User: How can a small binder cover a stretch of greasy β-strands while also satisfying the charged side chains and exposed backbone around them? The target is YfaZ from Ectothiorhodospiraceae, and the binder has 65 residues.

Target sequence: MWFRLMGLLLLLMLFATRAAATSLDVNLSRHAVRAGLAQQLSSASLEVGGNWLHHIDDGDVLDAALHLVDVPEPGRGALELGVGGKLLFINADDPDVEGAALALGGKVRYTWPTFNRFGIGAHIYYAPAVSSLGEVKRYFEGALRAEYLILQHANVYLGVRTVRIGDDRRNETRTFDAGVLGGLRLDF

Starting binder: DDFDYEEAFDRLVAALLRLVGEDLANGGGEPLPPLPMNPAAWTEEQREDQRRSLEIAAEIAREVL

Backbone model:
């Protein structure tokens, strides 16, 4: 498990250094790790990406994401917005819940102009039952984080996250991961 | 060898707080120029900072793992 995670992160870092306008985001909670890549398309307000959330006990959530993004002009920190969605592939364990979902939502990041190293970010995504397949009937993800820009290419952060999955077989909602997280975003 | 997520998380939080604290102590908190999205528009300093960013990521990984 550990060396496979290390190998995946190394492969993602190598891929990111070969692609322009790419970011790598890795975070850890007390029982889960998430790794993601995103690329803003040249000359467009589109961002494509993907994430892998692995929980030591609760399984895996893999997503492919697409956002319309509004990024401020260079020279001024301000509000960054993204709206879009995720196509999710869910393989939760104990109990087994497998399925897919299309979630919609968005993300926001605000940085203070006089303290542009400091920022706050948030995201929220929701998949209703009608856009959920298999044993999954709903999906909710939310996070809030405080961020600090150490270098122009490197952001560190602490925050809180909740990921909830609706279990169609048992007609109940379970928490996949919830709690404090810490992480790093690298821009290439 | 089983991975201890709780210990790794505690080490990560400590490392992140240390890095932020060291940056603030060394006159950090002053604005940084934003990074242009197109790498062709990067200054020489911005290109050098990419290497430093990878070194910071490696340092965090060594402290956590």
């Amino acid at each position: 498990m550990w060396f496979r995670l290390m190998g995946l992160l190394l492969l993602l870092m190598l891929f990111a250094t070969r692609a322009a306008a790419t970011s790598l985001d890795v975070n850890l909670s007390r029982h889960a790790v998430r790794a993601g890549l995103a690329q803003q398309l040249s000359s467009a307000s589109l961002e494509v990406g993907g994430n892998w959330l692995h929980h030591i006990d609760d399984g895996d959530v893999l997503d492919a994401a697409l956002h319309l993004v509004d990024v401020p002009e260079p020279g001024r920190g301000a509000l960054e917005l993204g709206v879009g969605g995720k196509l999710l592939f869910i393989n939760a364990d104990d109990p087994d819940v497998e399925g897919a979902a299309l979630a919609l939502g968005g993300k926001v990041r605000y940085t203070w102009p006089t303290f542009n190293r400091f920022g706050i970010g948030a995201h929220i995504y929701y998949a209703p039952a009608v856009s959920s397949l298999g044993e999954v009937k709903r999906y909710f993800e939310g996070a809030l984080r405080a961020e600090y820009l150490i270098l122009q290419h490197a952001n560190v952060y602490l925050g809180v996250r909740t990921v909830r999955i609706g279990d169609d077989r048992r007609n109940e909602t379970r928490t996949f991961d919830a709690g404090v997280l810490g992480g790093l975003r690298l821009d290439f | 060898d089983d991975f201890d997520y709780e210990e790794a998380f505690d080490r990560l939080v400590a490392a992140l707080l240390r890095l932020v604290g060291e940056d603030l102590a060394n006159g950090g908190g002053e604005p940084l120029p934003p990074l242009p999205m197109n790498p062709a528009a990067w200054t020489e300093e911005q290109r050098e900072d990419q290497r430093r960013s990878l070194e910071i990521a490696a340092e965090i990984a060594r402290e956590v793992l």

Expert: Burying nonpolar surface is generally favourable, but any polar group that loses its water needs a new partner. The starting binder meets this surface with two helices and the long loop between them. All structures and binding outcomes here are computed predictions, not measurements.

User: The binder's loop residue Leu32 lies against target Arg117, Leu149, Leu151 and Gln152, and its backbone hydrogen-bonds to Asn116. Does L32Y favour or disfavour binding?

Expert: It is predicted to do neither. Tyrosine keeps those contacts and adds a hydrogen bond to the backbone of target Ile150, which may only repay the cost of shedding water. The starting binder remains the best design so far, and each trial builds on whichever design holds that place.

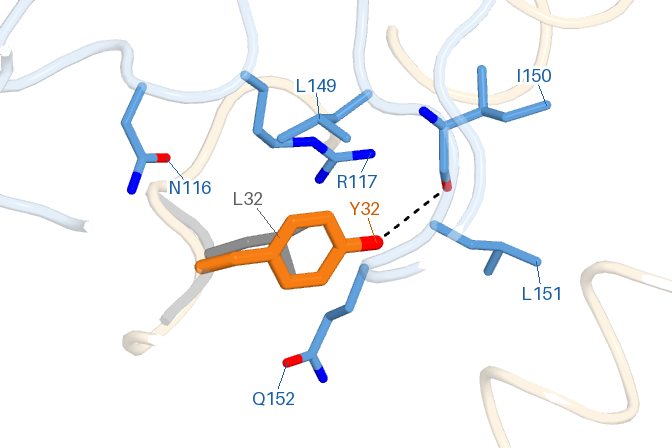
L32Y, with the old side chain in gray, the new in orange, and target Asn116, Arg117 and Leu149 to Gln152 in blue. Each close-up shows one of several predicted models, with close polar atoms joined by dashes; the description keeps to bonds found in a majority of the models.

User: In the binder's second helix, Gln46 touches target Gln152 and hydrogen-bonds to it, while its backbone bonds to His153. Would you expect Q46E to destabilise the complex?

Expert: No, predicted stability stays about the same, so the swap is not kept. Glutamate loses the hydrogen bond to Gln152, but the backbone of binder Pro33 picks one up, perhaps compensating.

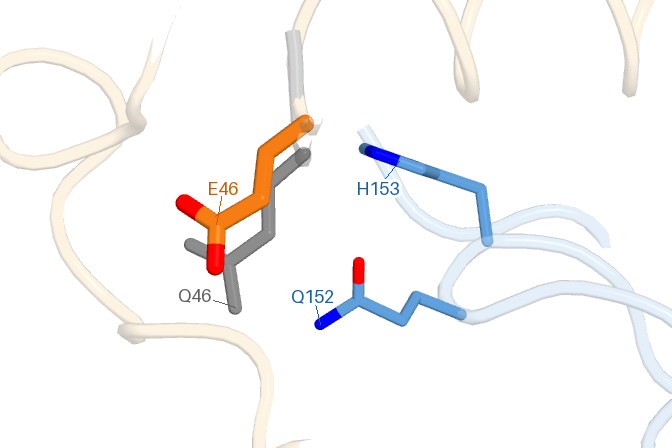
Q46E beside target Gln152 and His153.

User: Binder Pro34, in the loop, only grazes target Pro74, Arg76 and Gln152. If P34T is introduced, is binding predicted to drop?

Expert: No, it's predicted to stay level. Threonine finds no lasting contact with the target, and there was probably little to lose. Proline stays.

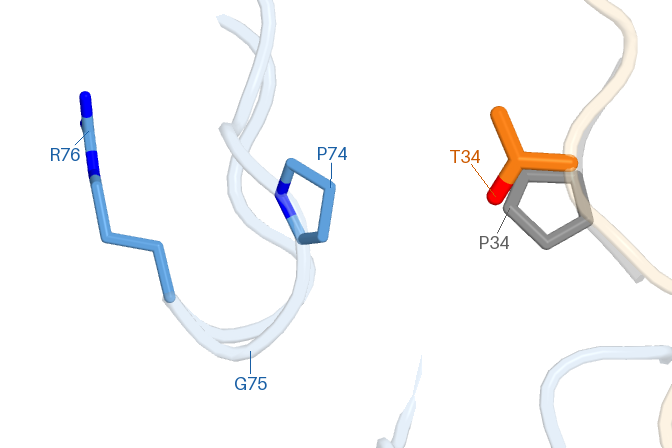
P34T near target Pro74, Gly75 and Arg76.

User: Return to binder Leu32, set among target Asn116, Arg117, Leu149, Leu151 and Gln152. Comment on whether L32W favours or disfavours binding.

Expert: Neither, by the prediction, and leucine is retained. Tryptophan holds the same neighbours, reaches target Ile150 and hydrogen-bonds to the backbone of Leu149. This site seems to have room for a large ring without rewarding it.

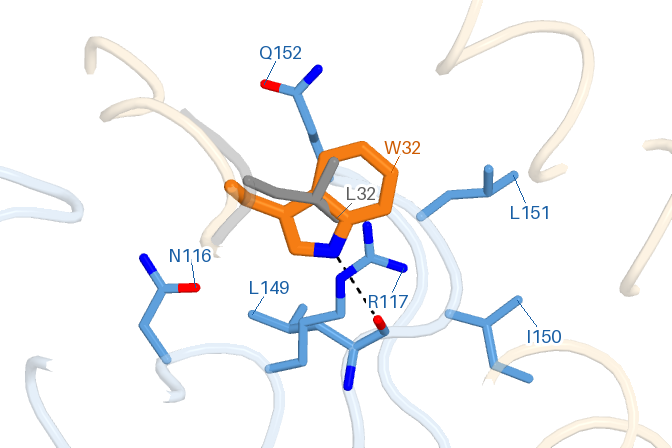
L32W among target Asn116, Arg117 and Leu149 to Gln152.

User: The binder's Glu30, also in the loop, hydrogen-bonds through its backbone to target Arg117. Would E30Q destabilise the complex?

Expert: No, stability is expected to hold, and Glu30 stays. Glutamine makes the same backbone bond, which suggests that the side chain's charge matters little here.

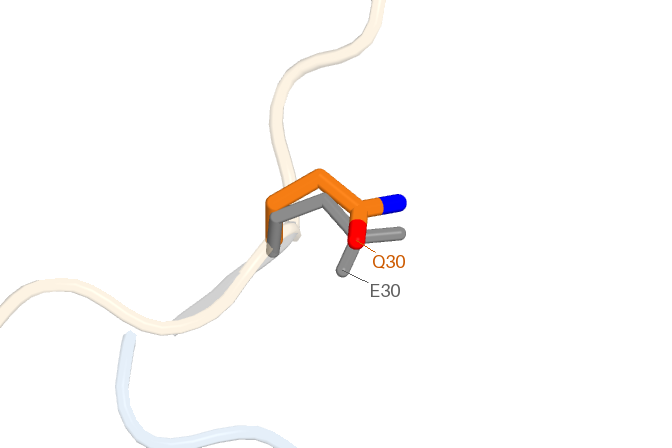
E30Q, with no target residue close enough to be drawn.

User: Further along the loop, binder Met37 rests on target Gln40. Assume M37P is introduced. Is binding predicted to drop?

Expert: No, it's predicted to stay level, so the swap is set aside. Proline merely brushes target Ala21 and Gln40, implying that methionine's contact contributes little.

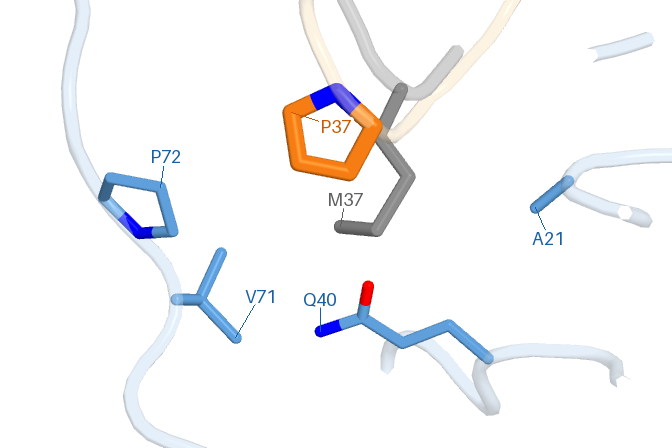
M37P near target Ala21, Gln40, Val71 and Pro72.

User: In the binder's first helix, Tyr5 sits against target Leu28, His31, Ala32, Val33 and Ile56. Does Y5H favour or disfavour binding?

Expert: It favours predicted binding. Histidine keeps those neighbours and adds hydrogen bonds to the backbone of target Ser29 and Ala32, although binder Glu6 loses a backbone bond to target Arg30. The smaller ring, whose nitrogens can donate and accept hydrogen bonds, probably matches the exposed backbone better. Y5H joins the best design so far.

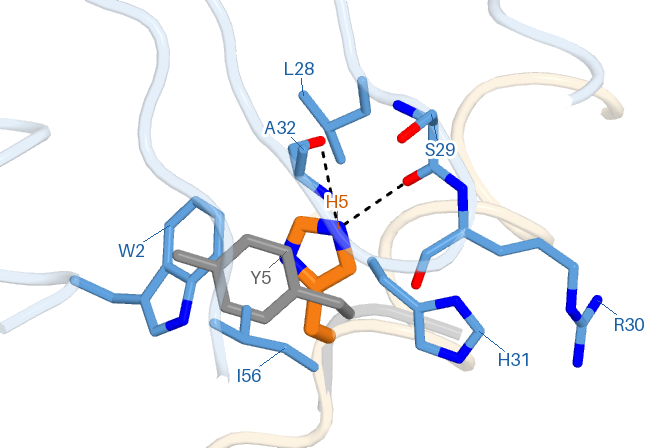
Y5H with target Leu28, Ser29, His31, Ala32 and Ile56.

User: Binder Glu6 now lies against target Arg30 and His31, forming a salt bridge with the first and a hydrogen bond with the second. Would you expect E6P to destabilise the complex?

Expert: No, computed stability is about the same. Proline retains only the contact with Arg30. The lost polar interactions may be worth little in competition with water, and proline is often tolerated near the start of a helix. Glu6 stays.

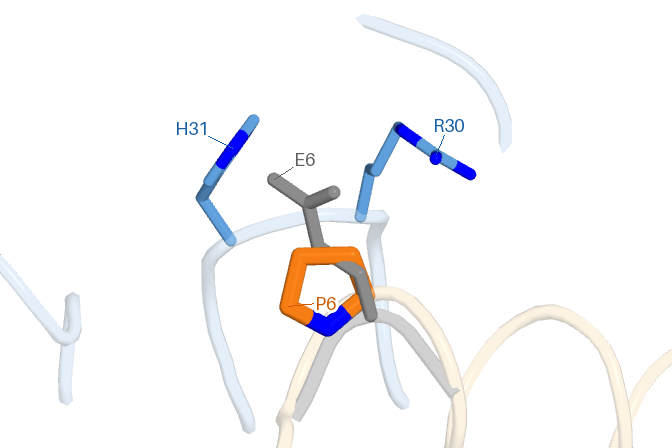
E6P beside target Arg30 and His31.

User: Suppose binder Met37, still resting on target Gln40, takes the swap M37S. Is binding predicted to drop?

Expert: No, it's predicted to hold steady, and methionine remains. Serine only skims target Ala21, Gln40 and Val71. As with proline, the likely explanation is that this position carries little of the interface.

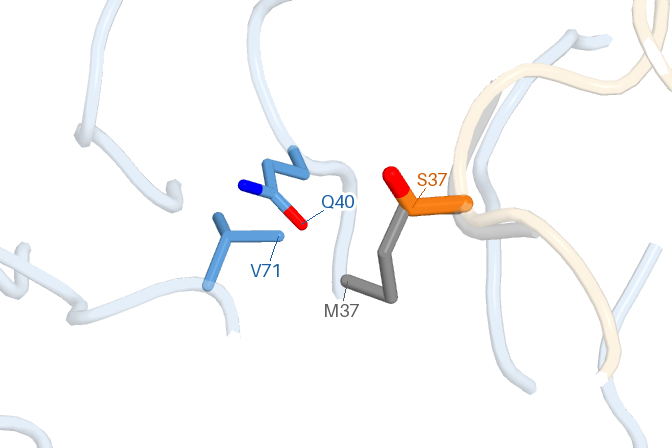
M37S near target Gln40 and Val71.

User: Binder His5 bonds to the backbone of target Ser29 and Ala32, binder Leu32 occupies its site by target Asn116 and Leu151, and binder Leu35 touches target Gln152 and His153. Does H5Y/L32I/L35I favour or disfavour binding?

Expert: It is predicted to disfavour binding and is dropped. Tyr5 gives up histidine's backbone bonds and its contact with target Leu28. Ile32 loses Asn116 and Leu151, while Ile35 keeps its partners. Undoing Y5H plausibly accounts for some of the decline, but the trial cannot separate the swaps.

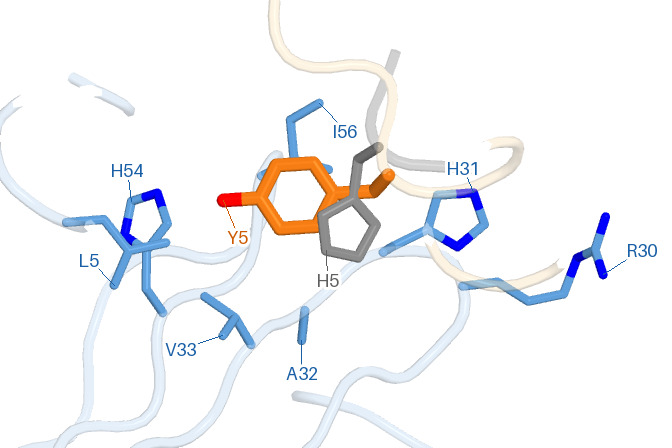
H5Y with target Arg30, His31, Ala32, Val33 and Ile56.

User: Along the binder's first helix, Glu6 pairs with target Arg30 and His31, Leu17 touches target Leu158, and Val20 meets target Tyr148. Would E6H/L17I/V20K destabilise the complex?

Expert: Yes, the modelled complex is destabilised, so none is kept. His6 hydrogen-bonds to both partners but lacks the salt bridge, Ile17 scarcely reaches Leu158, and Lys20 still meets Tyr148. Since E6P loses that salt bridge harmlessly, looser packing at 17 or the new charge at 20 may matter more.

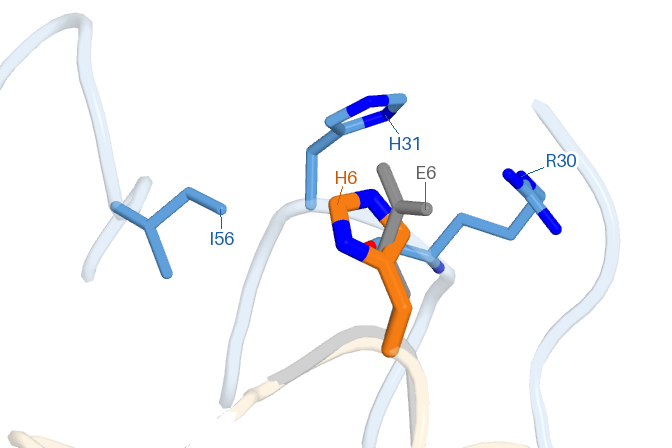
E6H beside target Arg30, His31 and Ile56.

User: Take binder Glu6 again, with its bridge to target Arg30. Binder Leu16 covers target Val156, Gly182 and Gly183, and binder Leu54 touches target Phe188. With E6M/L16G/L54K, is binding predicted to drop?

Expert: Yes, it's predicted to drop, and the swaps are discarded. Met6 and Lys54 still touch Arg30 and Phe188 respectively, but Arg30 loses its salt bridges to binder positions 6 and 10, and Gly16 hardly reaches Val156. Glycine probably leaves a gap and loosens the helix, though its share of the loss is not isolated.

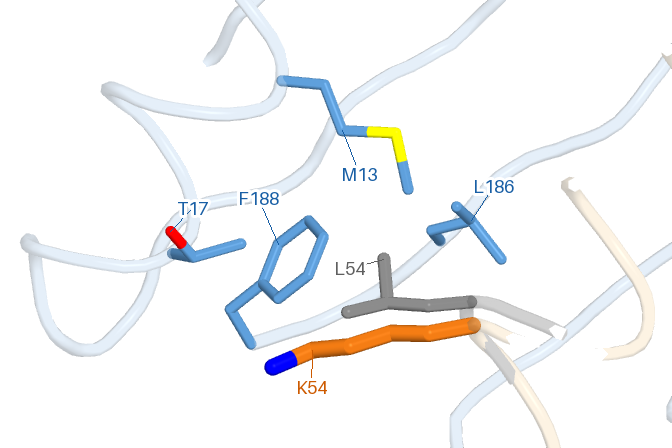
L54K near target Met13, Thr17, Leu186 and Phe188.

User: On the second helix, binder Gln50 lies against target His153 and Phe188. Comment on whether Q50L favours or disfavours binding.

Expert: It favours binding in the prediction. Leucine keeps both contacts, and its backbone hydrogen-bonds to His153. Binder Asp49 also gains bonds to His153, while binder Gln46 and Leu54 lose some contacts. A nonpolar side chain likely suits these two rings better than an amide, and the rearranged bonds may help. The best design so far now carries Y5H/Q50L.

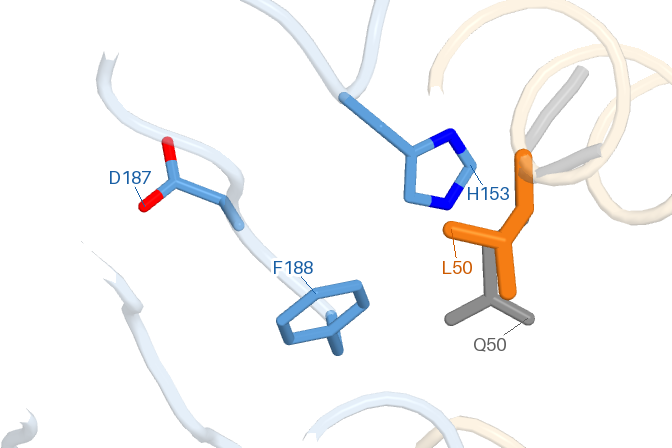
Q50L with target His153, Asp187 and Phe188.

User: In the binder's loop, Pro31 grazes target Asn116, Leu32 sits by target Arg117 and Leu149, and Pro34 now touches target Pro74. Would you expect P31N/L32Y/P34K to destabilise the complex?

Expert: No, the complex is predicted to be stabilised, and all three swaps are carried forward. Asn31 settles against Asn116 and hydrogen-bonds to the backbone of target Pro113 and Asn116. Tyr32 again bonds to the backbone of target Ile150, and Lys34 just brushes target Val71. L32Y alone makes little difference in the starting binder, so Asn31 is a plausible contributor, but the swaps may act together.

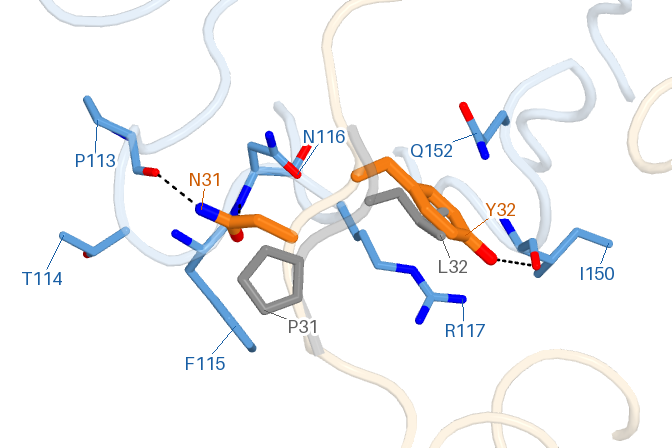
P31N and L32Y with target Pro113 to Arg117, Ile150 and Gln152.

User: Binder Leu16 covers target Val156, Gly182 and Gly183. Binder Asp23 forms a salt bridge with target Arg117 and a hydrogen bond with Tyr148, while binder Ala57 lightly meets target Leu184 and Leu186. Assuming L16Q/D23Y/A57I, is binding predicted to drop?

Expert: Yes, it's predicted to drop sharply, so nothing is kept. Gln16 bonds to the backbone of Gly183, Tyr23 touches target Tyr148 and Ile150 but loses aspartate's polar links, and Ile57 makes fuller contact with both leucines. Burying an amide and breaking the salt bridge are both plausible costs.

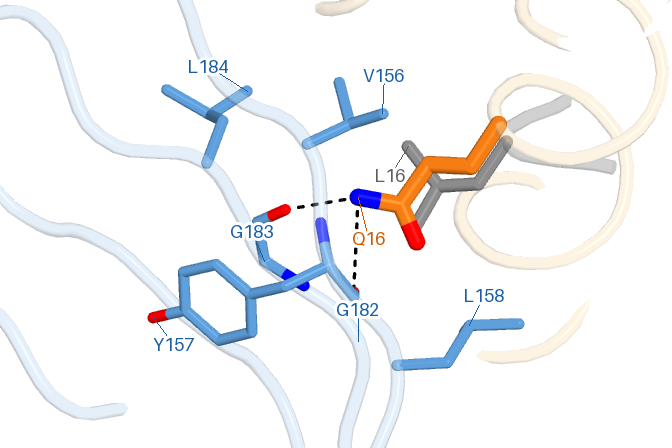
L16Q over target Val156 to Leu158 and Gly182 to Leu184.

User: Binder Asp10 forms a salt bridge with target Arg30, Leu16 covers the patch around target Val156, and binder Gln46 hydrogen-bonds to target Gln152. Does D10E/L16N/Q46Y favour or disfavour binding?

Expert: It strongly disfavours predicted binding and is discarded. Glu10 keeps the bridge, and Tyr46 touches Gln152 without that hydrogen bond. Asn16 still meets Val156 and bonds to the backbone of target Tyr157 and Gly183, but no longer covers the glycines. New hydrogen bonds probably cannot replace leucine's nonpolar bulk, though the other swaps may contribute.

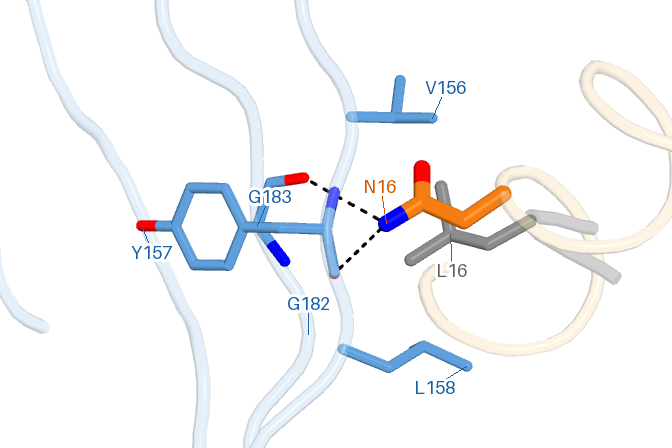
L16N over target Val156, Tyr157, Leu158, Gly182 and Gly183.

User: Binder Leu12 lies on target Leu28 and Gly182, and binder Val20 on target Tyr148. Binder Tyr32 spans target Asn116, Arg117 and Leu149 to Gln152. Would L12T/V20L/Y32T destabilise the complex?

Expert: Yes, it is predicted to be greatly destabilised, and the best design so far stands. Thr12 hardly reaches its partners, Thr32 retains only its backbone bond to Asn116, and Leu20 still touches Tyr148. The small threonines likely leave two separate patches uncovered.

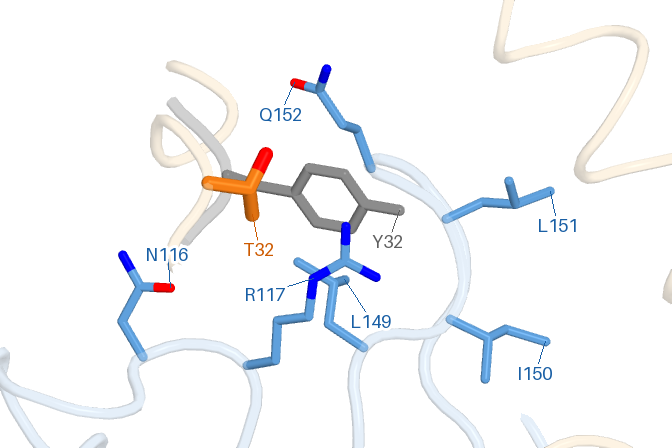
Y32T among target Asn116, Arg117 and Leu149 to Gln152.

User: Which design is best overall?

Expert: The one carrying Y5H/P31N/L32Y/P34K/Q50L. Its predicted binding is far better than the starting binder's, and its interface is modelled with confidence.

Final binder: DDFDHEEAFDRLVAALLRLVGEDLANGGGENYPKLPMNPAAWTEEQREDLRRSLEIAAEIAREVL

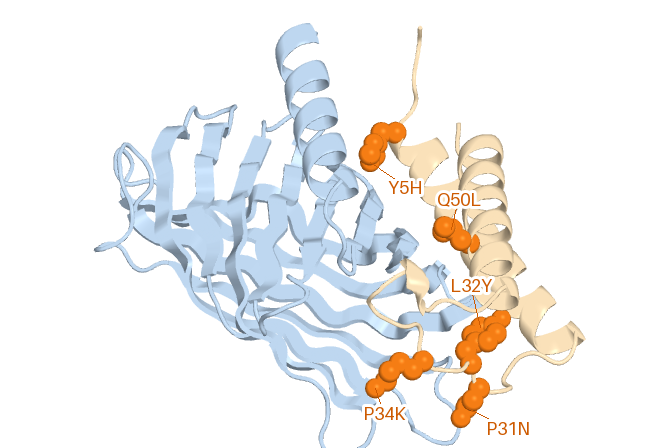
The whole final complex, with the target pale blue, the binder pale orange and side chains that differ from the start as orange spheres.

User: What does this target want from a binder?

Expert: The predictions favour a nonpolar helix face, with binder Phe9, Leu12, Val13, Leu16 and Leu17 covering the strands around target Leu28, Val156, Leu158 and Gly182. They also favour leucine over glutamine at binder position 50, against target His153 and Phe188.

Around that core, they favour compact polar side chains that reach the target's backbone: histidine at binder position 5 and possibly asparagine at 31. Position 32 accepts a large side chain, whether leucine, tyrosine or tryptophan, and binder Asp23 supplies a charged partner for target Arg117. The single swaps at binder positions 6, 30, 34, 37 and 46 change little.

The things to avoid appear to be glycine or polar residues at 16, threonine at 12 or 32, and perhaps lysine at 20 or the loss of Asp23, although each warning comes from combined swaps. Extra hydrogen bonds do not by themselves improve predicted binding, and seem to help only where the packing is preserved.